The starting design is a 91-residue minibinder with four helices, aimed at a bacterial molybdopterin synthase sulfur carrier subunit.

Target: MATVIIPAPLRVFSNGESKAEVPGATLGALLRALDDRYPGIYDRVVAEGRVRPELAIAIDGEAASYSLHEPLRPNADITIIPAIGGG

Starting design: NGLDEAIAEELLAELKAKYLPKAAEIIIKKGKEEGYSDKEIKILIQHVKGGMDYQAEEAAKLASTEEEFIRIFIKRRSKDNKVFAEVIANQ

Here is the predicted structure of the unmutated complex.
Amino acid sequence: MATVIIPAPLRVFSNGESKAEVPGATLGALLRALDDRYPGIYDRVVAEGRVRPELAIAIDGEAASYSLHEPLRPNADITIIPAIGGG
Amino acid sequence: NGLDEAIAEELLAELKAKYLPKAAEIIIKKGKEEGYSDKEIKILIQHVKGGMDYQAEEAAKLASTEEEFIRIFIKRRSKDNKVFAEVIANQ
């Protein structure tokens, strides 16, 4: 189970929860599992087959332009942050 | 079609050296003003770098010359990111 930190703009979908534990072998699978728990959140994170550029994604404390196919370790830490200045 | 990958990588390294230090400076200032932690600010700087990587890859597909690559890259990054646009305007 990975731990996902949910940013304030997305907490309308998580009923105010800032943190969730969900499964996923890849970033895309993890975001789908997050949507299974909080319907609607996937489309706020993903557009046109990629993470929306106005959101920064850190995997285990390191941000990059990750694809949805990025592999995740079993207990990965995922942080979603609204970007300063956009993408 | 497209610019050679090794040339594009070299140009990207030059663009990062030129623009990333100022972009990081602005993100640190704005991040502190908005209450972000040091860890979160590091993530936000890395995100700007990732956006440069992404748009360099896209510009390399579109450009036929080094001059064209730089023009496309600067235009797209400035449109994508207001911090990057500010850095360009001040240099």

The binder's second helix lies against target strand residues A56, A58 and I81, while side chains from several parts of the binder gather around I84 in the target's tail. All structures and outcomes here come from computation, and none has been checked in the laboratory.

Each variant is compared with its parent, the best design so far. Residues belong to the binder unless marked as the target's.

## Variant 1

What follows from Q to F at position 46, in helix 2?

Prediction: The variant is predicted to bind more weakly. Q46 hydrogen-bonds to target E62 and the backbone of target A63. Phenylalanine still touches that alanine but can make neither bond, which probably explains the loss. Y54 also loses contact with target R50.

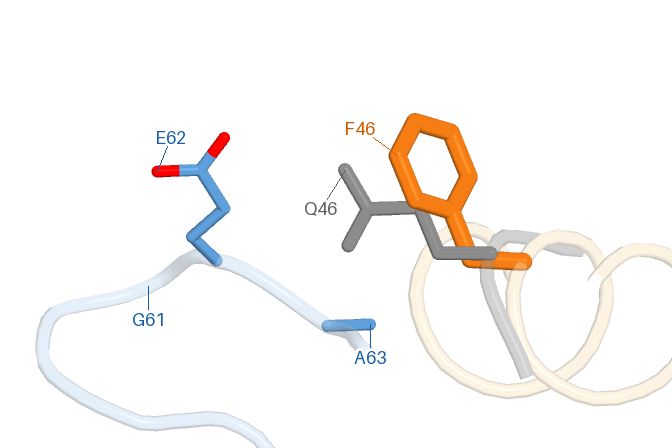
Q to F at position 46, with the old side chain gray, the new one orange, and target G61, E62 and A63 blue. Each close-up shows one of several predicted models, with close polar atoms joined by dashes; only those that persist from model to model count as bonds in the text.

## Variant 2

How do Q to K at position 46, E to K at 57 and A to K at 89 fare?

Prediction: Together they are expected to hurt. K46 forms a salt bridge with target E62 but gives up glutamine's hydrogen bonds, while positions 57 and 89 make no lasting target contact. Charge pairing may be a poor substitute for those bonds.

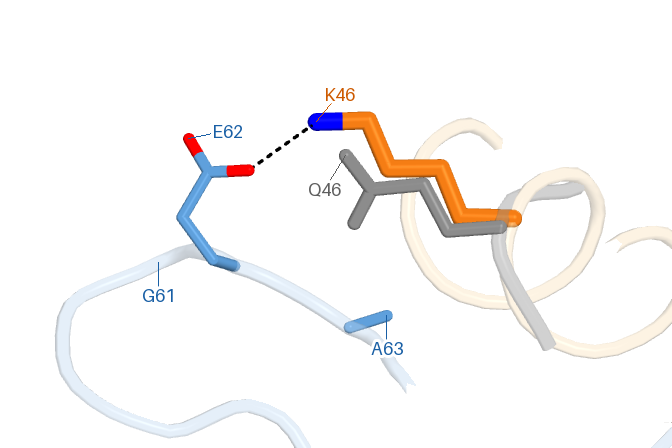
Q to K at position 46, beside target G61, E62 and A63.

## Variant 3

What about E to M at position 34, E to I at 40 and L to V at 44?

Prediction: This is a far poorer predicted binder, with no reliable placement. In the parent, E34 grazes target I84, E40 rests on target I81, and L44 touches both. The shorter valine may fail to span this hydrophobic pair, though its effect is not isolated.

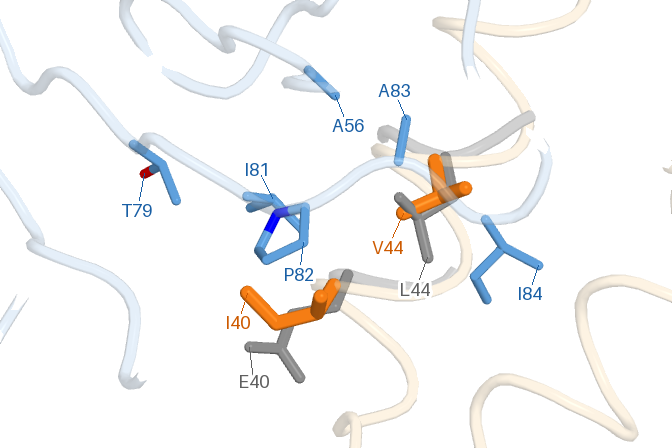
L to V at position 44 and E to I at 40, near target I81 and I84.

## Variant 4

What comes of E to Y at position 40, G to Y at 51 and Y to Q at 54?

Prediction: The set is predicted to be strongly deleterious, and the binding arrangement becomes uncertain. The parent's E40 and Y54 meet target I81 and R50, respectively. New rings in helix 2 could cause crowding, and glutamine lacks the broad face of Y54.

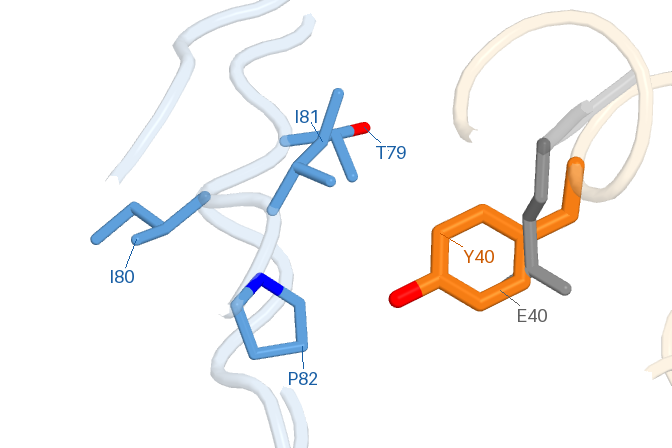
E to Y at position 40, beside target T79 through P82.

## Variant 5

How does the design respond to H to K at position 47, R to L at 77 and N to I at 81?

Prediction: It is predicted to bind much more weakly and cannot be placed with confidence. H47, R77 and N81 hydrogen-bond to the target backbone at P53, G87 and G86, respectively. Leucine and isoleucine side chains cannot form such bonds, a plausible part of the cost.

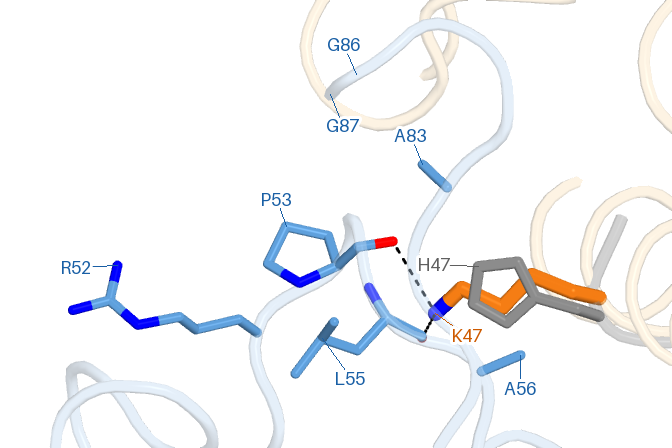
H to K at position 47, near target P53, A56 and A83.

## Variant 6

What is the effect of D to A at position 4, K to R at 42 and A to R at 60?

Prediction: The variant is a better predicted binder and becomes the parent. None of the new residues holds a target contact, and K42 only brushes target E62 beforehand. Elsewhere, Y36 gains a hydrogen bond to the backbone of target P82, while I27 eases off target I84. These shifts do not clearly explain the gain.

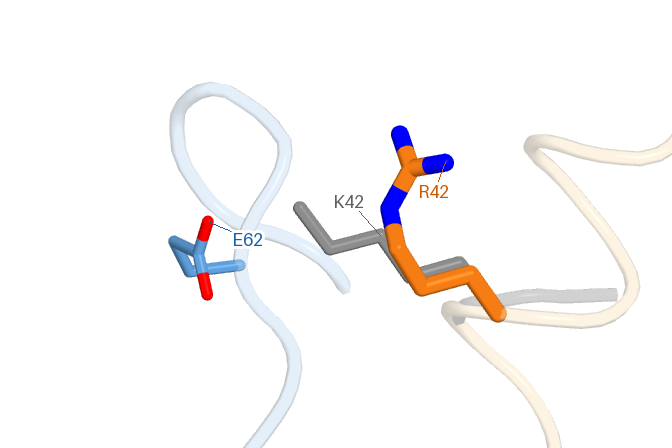
K to R at position 42, with target E62.

## Variant 7

What happens with Y to M at position 36, H to F at 47 and V to G at 83?

Prediction: The result is far inferior by the score, with no dependable model of the complex. In the parent, Y36 and V83 flank target I84, and H47 hydrogen-bonds to the target backbone at P53 and G86. Phenylalanine lacks histidine's polar nitrogens and glycine has no side chain, so both bonding and packing may suffer.

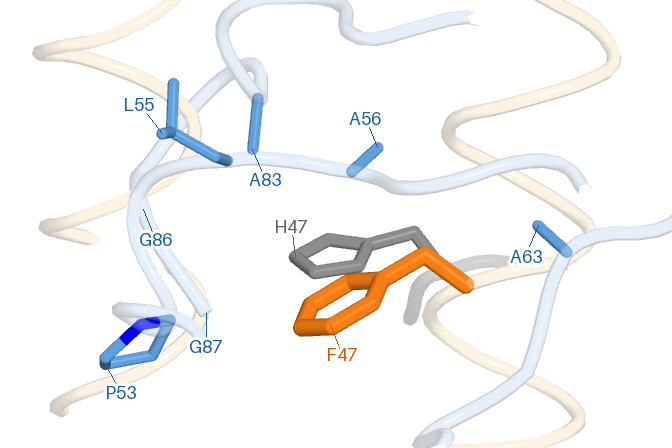
H to F at position 47, overlaid on the parent's pose near target P53, A56 and G86.

## Variant 8

What does Y to G at position 54 do alone?

Prediction: It is expected to hurt greatly. Y54 lies against target R50, and glycine loses that contact. The ring probably gives arginine a useful flat surface, and glycine may also loosen helix 2.

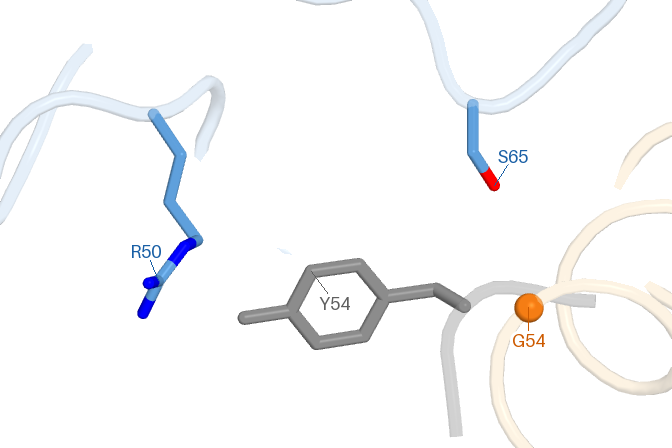
Y to G at position 54, with target R50 and S65.

## Variant 9

Where do I to Y at position 27, G to N at 50 and R to M at 77 lead?

Prediction: Much weaker binding is predicted, despite new contacts. Y27 meets target I84, N50 engages target A64 and S65, and D80 pairs with target R50. However, Q46 loses its hydrogen bonds, and positions 77 and 80 release target G87. The loss at Q46 echoes variants 1 and 2 and may contribute.

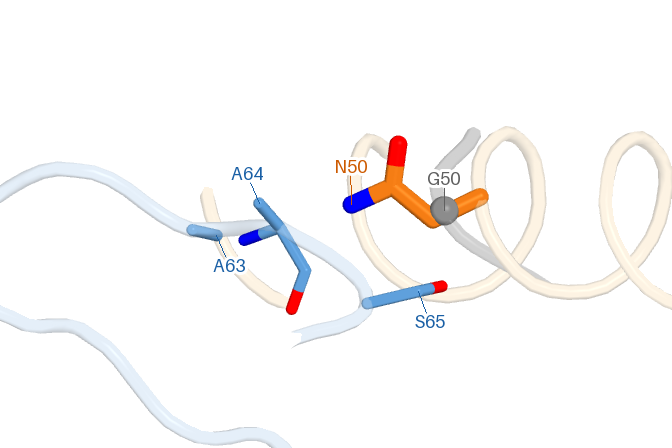
G to N at position 50, beside target A63, A64 and S65.

## Variant 10

What about Q to N at position 55, R to M at 77 and S to T at 78?

Prediction: This variant is predicted to bind more tightly and is the new parent. Positions 55 and 78 stay off the target, and M77 drops arginine's bond to target G87. D80, in helix 3, also leaves that glycine, forming a salt bridge with target R50 and resting on target P53. The exchange may be favorable, although it does not rescue variant 9.

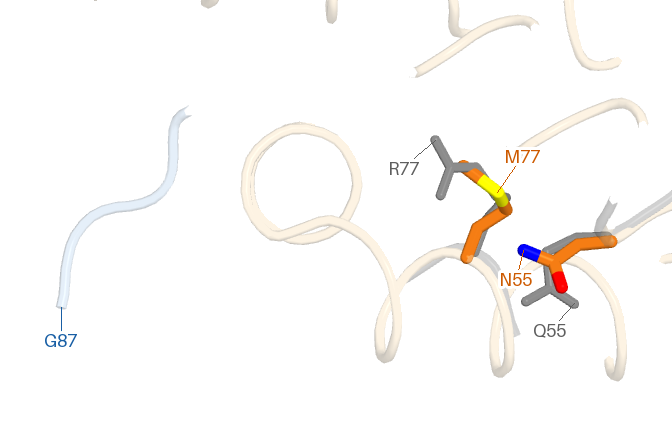
R to M at position 77 and Q to N at 55, with target G87.

## Variant 11

How do G to M at position 31, L to S at 44 and D to N at 80 fare?

Prediction: They are predicted to be highly deleterious, leaving the binder's position unresolved. Small, polar serine seems ill suited to replace L44 against target I81 and I84, and asparagine lacks the charge that pairs D80 with target R50. Methionine also adds bulk where G31 skims target I84.

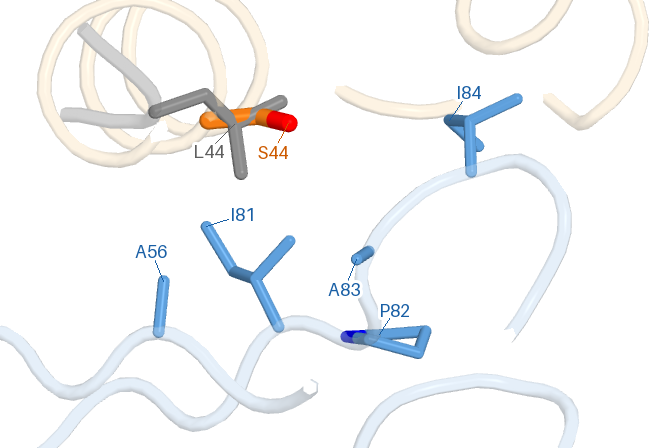
L to S at position 44, near target I81 and I84.

## Variant 12

What follows from L to A at position 44, Y to H at 54 and K to G at 82?

Prediction: A much poorer predicted binder results, without a trustworthy placement. Each replacement shrinks a contacting side chain: L44 meets target I81 and I84, Y54 target R50, and K82 target G85. Lost packing is a likely cause, but the shares cannot be separated.

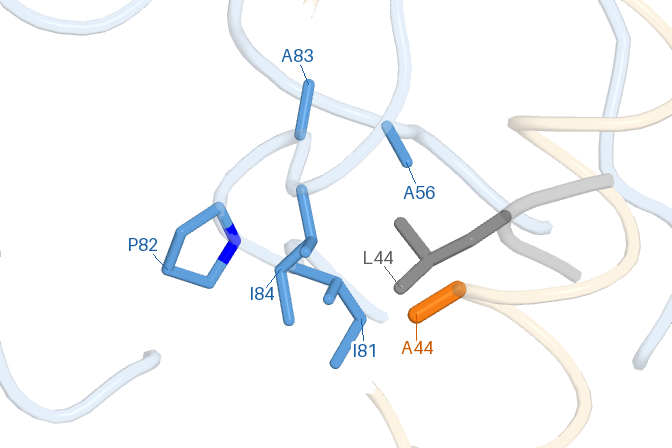
L to A at position 44, near target I81 and I84.

## Variant 13

What comes of R to K at position 42, D to N at 53 and E to K at 57?

Prediction: The combination is predicted to be neutral, so the parent stays. These helix 2 positions have no persistent target contact before or after, which may explain their tolerance.

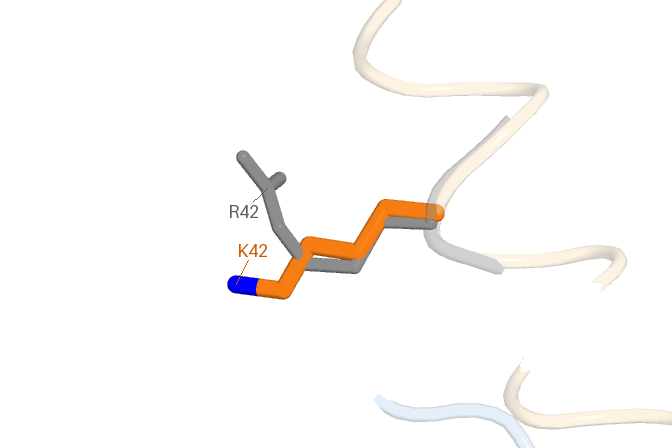
R to K at position 42, with no target residue close enough to draw.

## Variant 14

What does V to Y at position 83, in helix 4, do?

Prediction: The variant is predicted to bind far more weakly. Tyrosine keeps valine's contact with target I84 and adds a hydrogen bond to its backbone. Other contacts appear too, but I27 leaves target I84 and K82 leaves target G85. The large ring may disturb the fit around the tail.

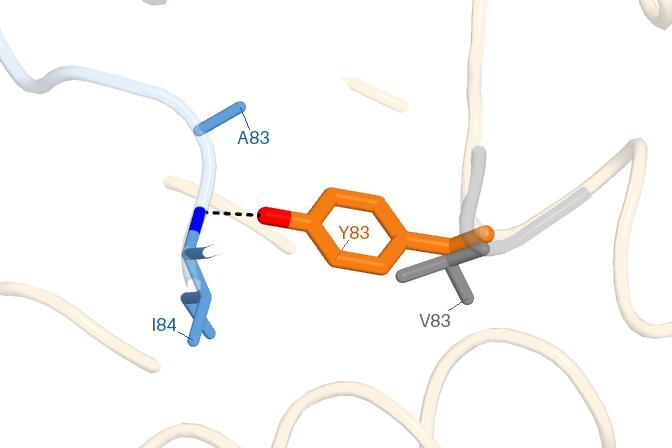
V to Y at position 83, beside target A83 and I84.

## Variant 15

What happens with E to D at position 40, I to N at 43 and V to L at 83?

Prediction: These are expected to hurt badly, and no convincing complex emerges. The parent's I43 covers target A58 and I81, a nonpolar patch that probably suits asparagine poorly. Shortening E40 beside target I81 and enlarging V83 beside target I84 may add to the cost.

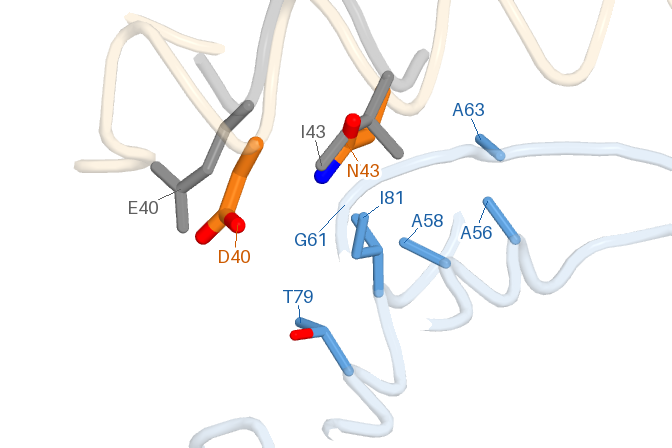
I to N at position 43 and E to D at 40, near target A58 and I81.

## Variant 16

What is the effect of K to M at position 30, D to V at 80 and V to F at 83?

Prediction: By the score, the variant is far inferior, and its placement is doubtful. Valine cannot keep D80's salt bridge to target R50. K30 and V83 both touch target I84 in the parent, and F83 could crowd that site.

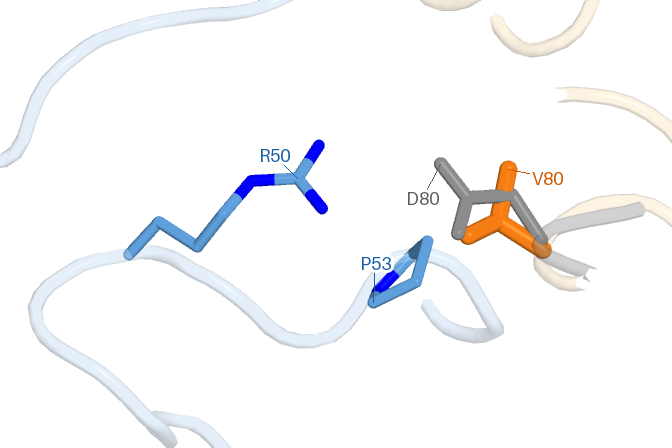
D to V at position 80, overlaid on the parent's pose with target R50 and P53.

## Variant 17

How does E to R at position 66, in helix 3, fare?

Prediction: The replacement is predicted to be beneficial and is carried forward. Neither side chain makes a lasting target contact, so contacts do not explain why this charge reversal is favored.

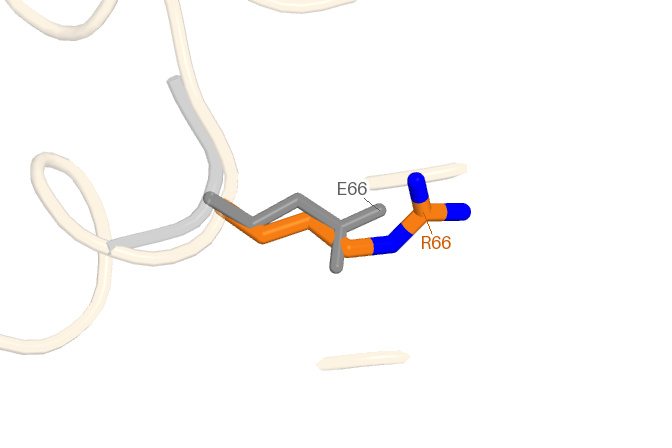
E to R at position 66, with no target residue near enough to show.

## Variant 18

What follows from D to I at position 80?

Prediction: Binding is predicted to be much weaker, with no well-defined arrangement. Isoleucine is nonpolar where D80 pairs with target R50 and touches target P53. This lone replacement isolates position 80 and suggests that its salt bridge matters.

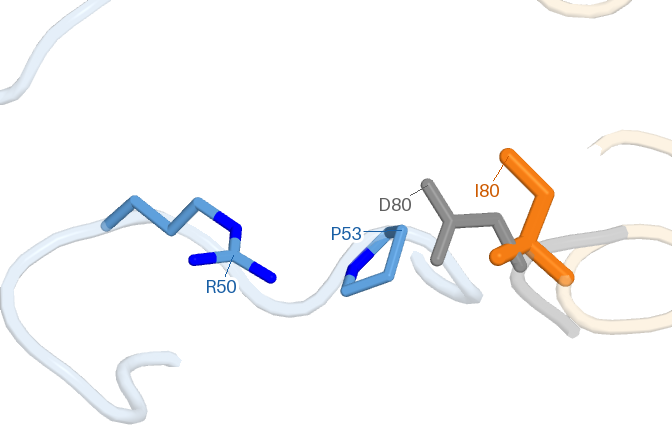
D to I at position 80, with target R50 and P53.

## Variant 19

What does V to L at position 48, in helix 2, do?

Prediction: It is expected to make little difference and is not kept. Neither residue steadily touches the target, and a new contact between L44 and target A83 brings no evident advantage.

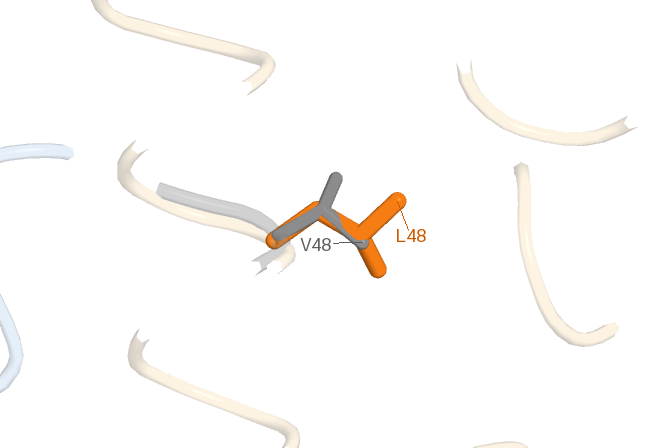
V to L at position 48, with no target residue within drawing range.

## The resulting design

Variant 17 is the best overall and a far better predicted binder than the start. It carries the replacements of variants 6, 10 and 17, giving A4, R42, N55, R60, R66, M77 and T78. Its interface is modelled with confidence, yet none of these residues makes a steady target contact.

Final design: NGLAEAIAEELLAELKAKYLPKAAEIIIKKGKEEGYSDKEIRILIQHVKGGMDYNAEEARKLASTREEFIRIFIKRMTKDNKVFAEVIANQ

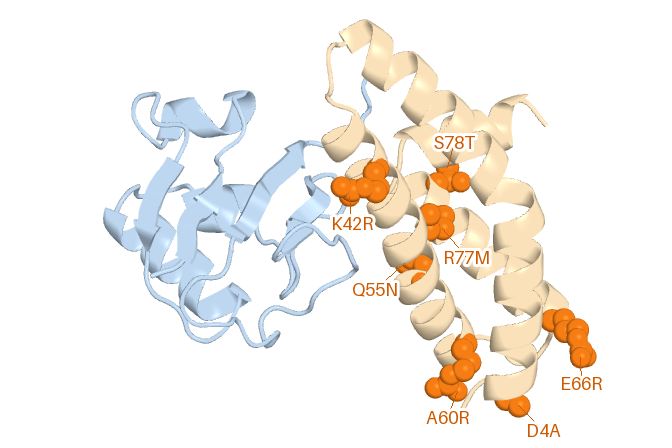
The final complex, with the target pale blue, the binder pale orange and side chains that differ from the start as orange spheres.

## What the target favors

The predictions favor a hydrophobic center, with I43 on target A58 and I81, and L44 spanning target I81 and I84. E40 adds packing on target I81, while I27, K30, Y36 and a compact V83 surround target I84. Around this center they favor glutamine at 46 for hydrogen bonds to target E62 and A63, histidine at 47 for the backbone of target P53, and both tyrosine at 54 and aspartate at 80 for target R50. Single replacements support the choices at 46, 54, 80 and 83; the rest are inferred from contacts and combined replacements.

The predictions argue against a large ring at 83, a nonpolar residue at 80, removing the ring at 54 or trading away Q46's hydrogen bonds. Less certainly, they disfavor smaller or polar side chains at 43 and 44. They favor keeping these contacts intact and exploring positions outside them.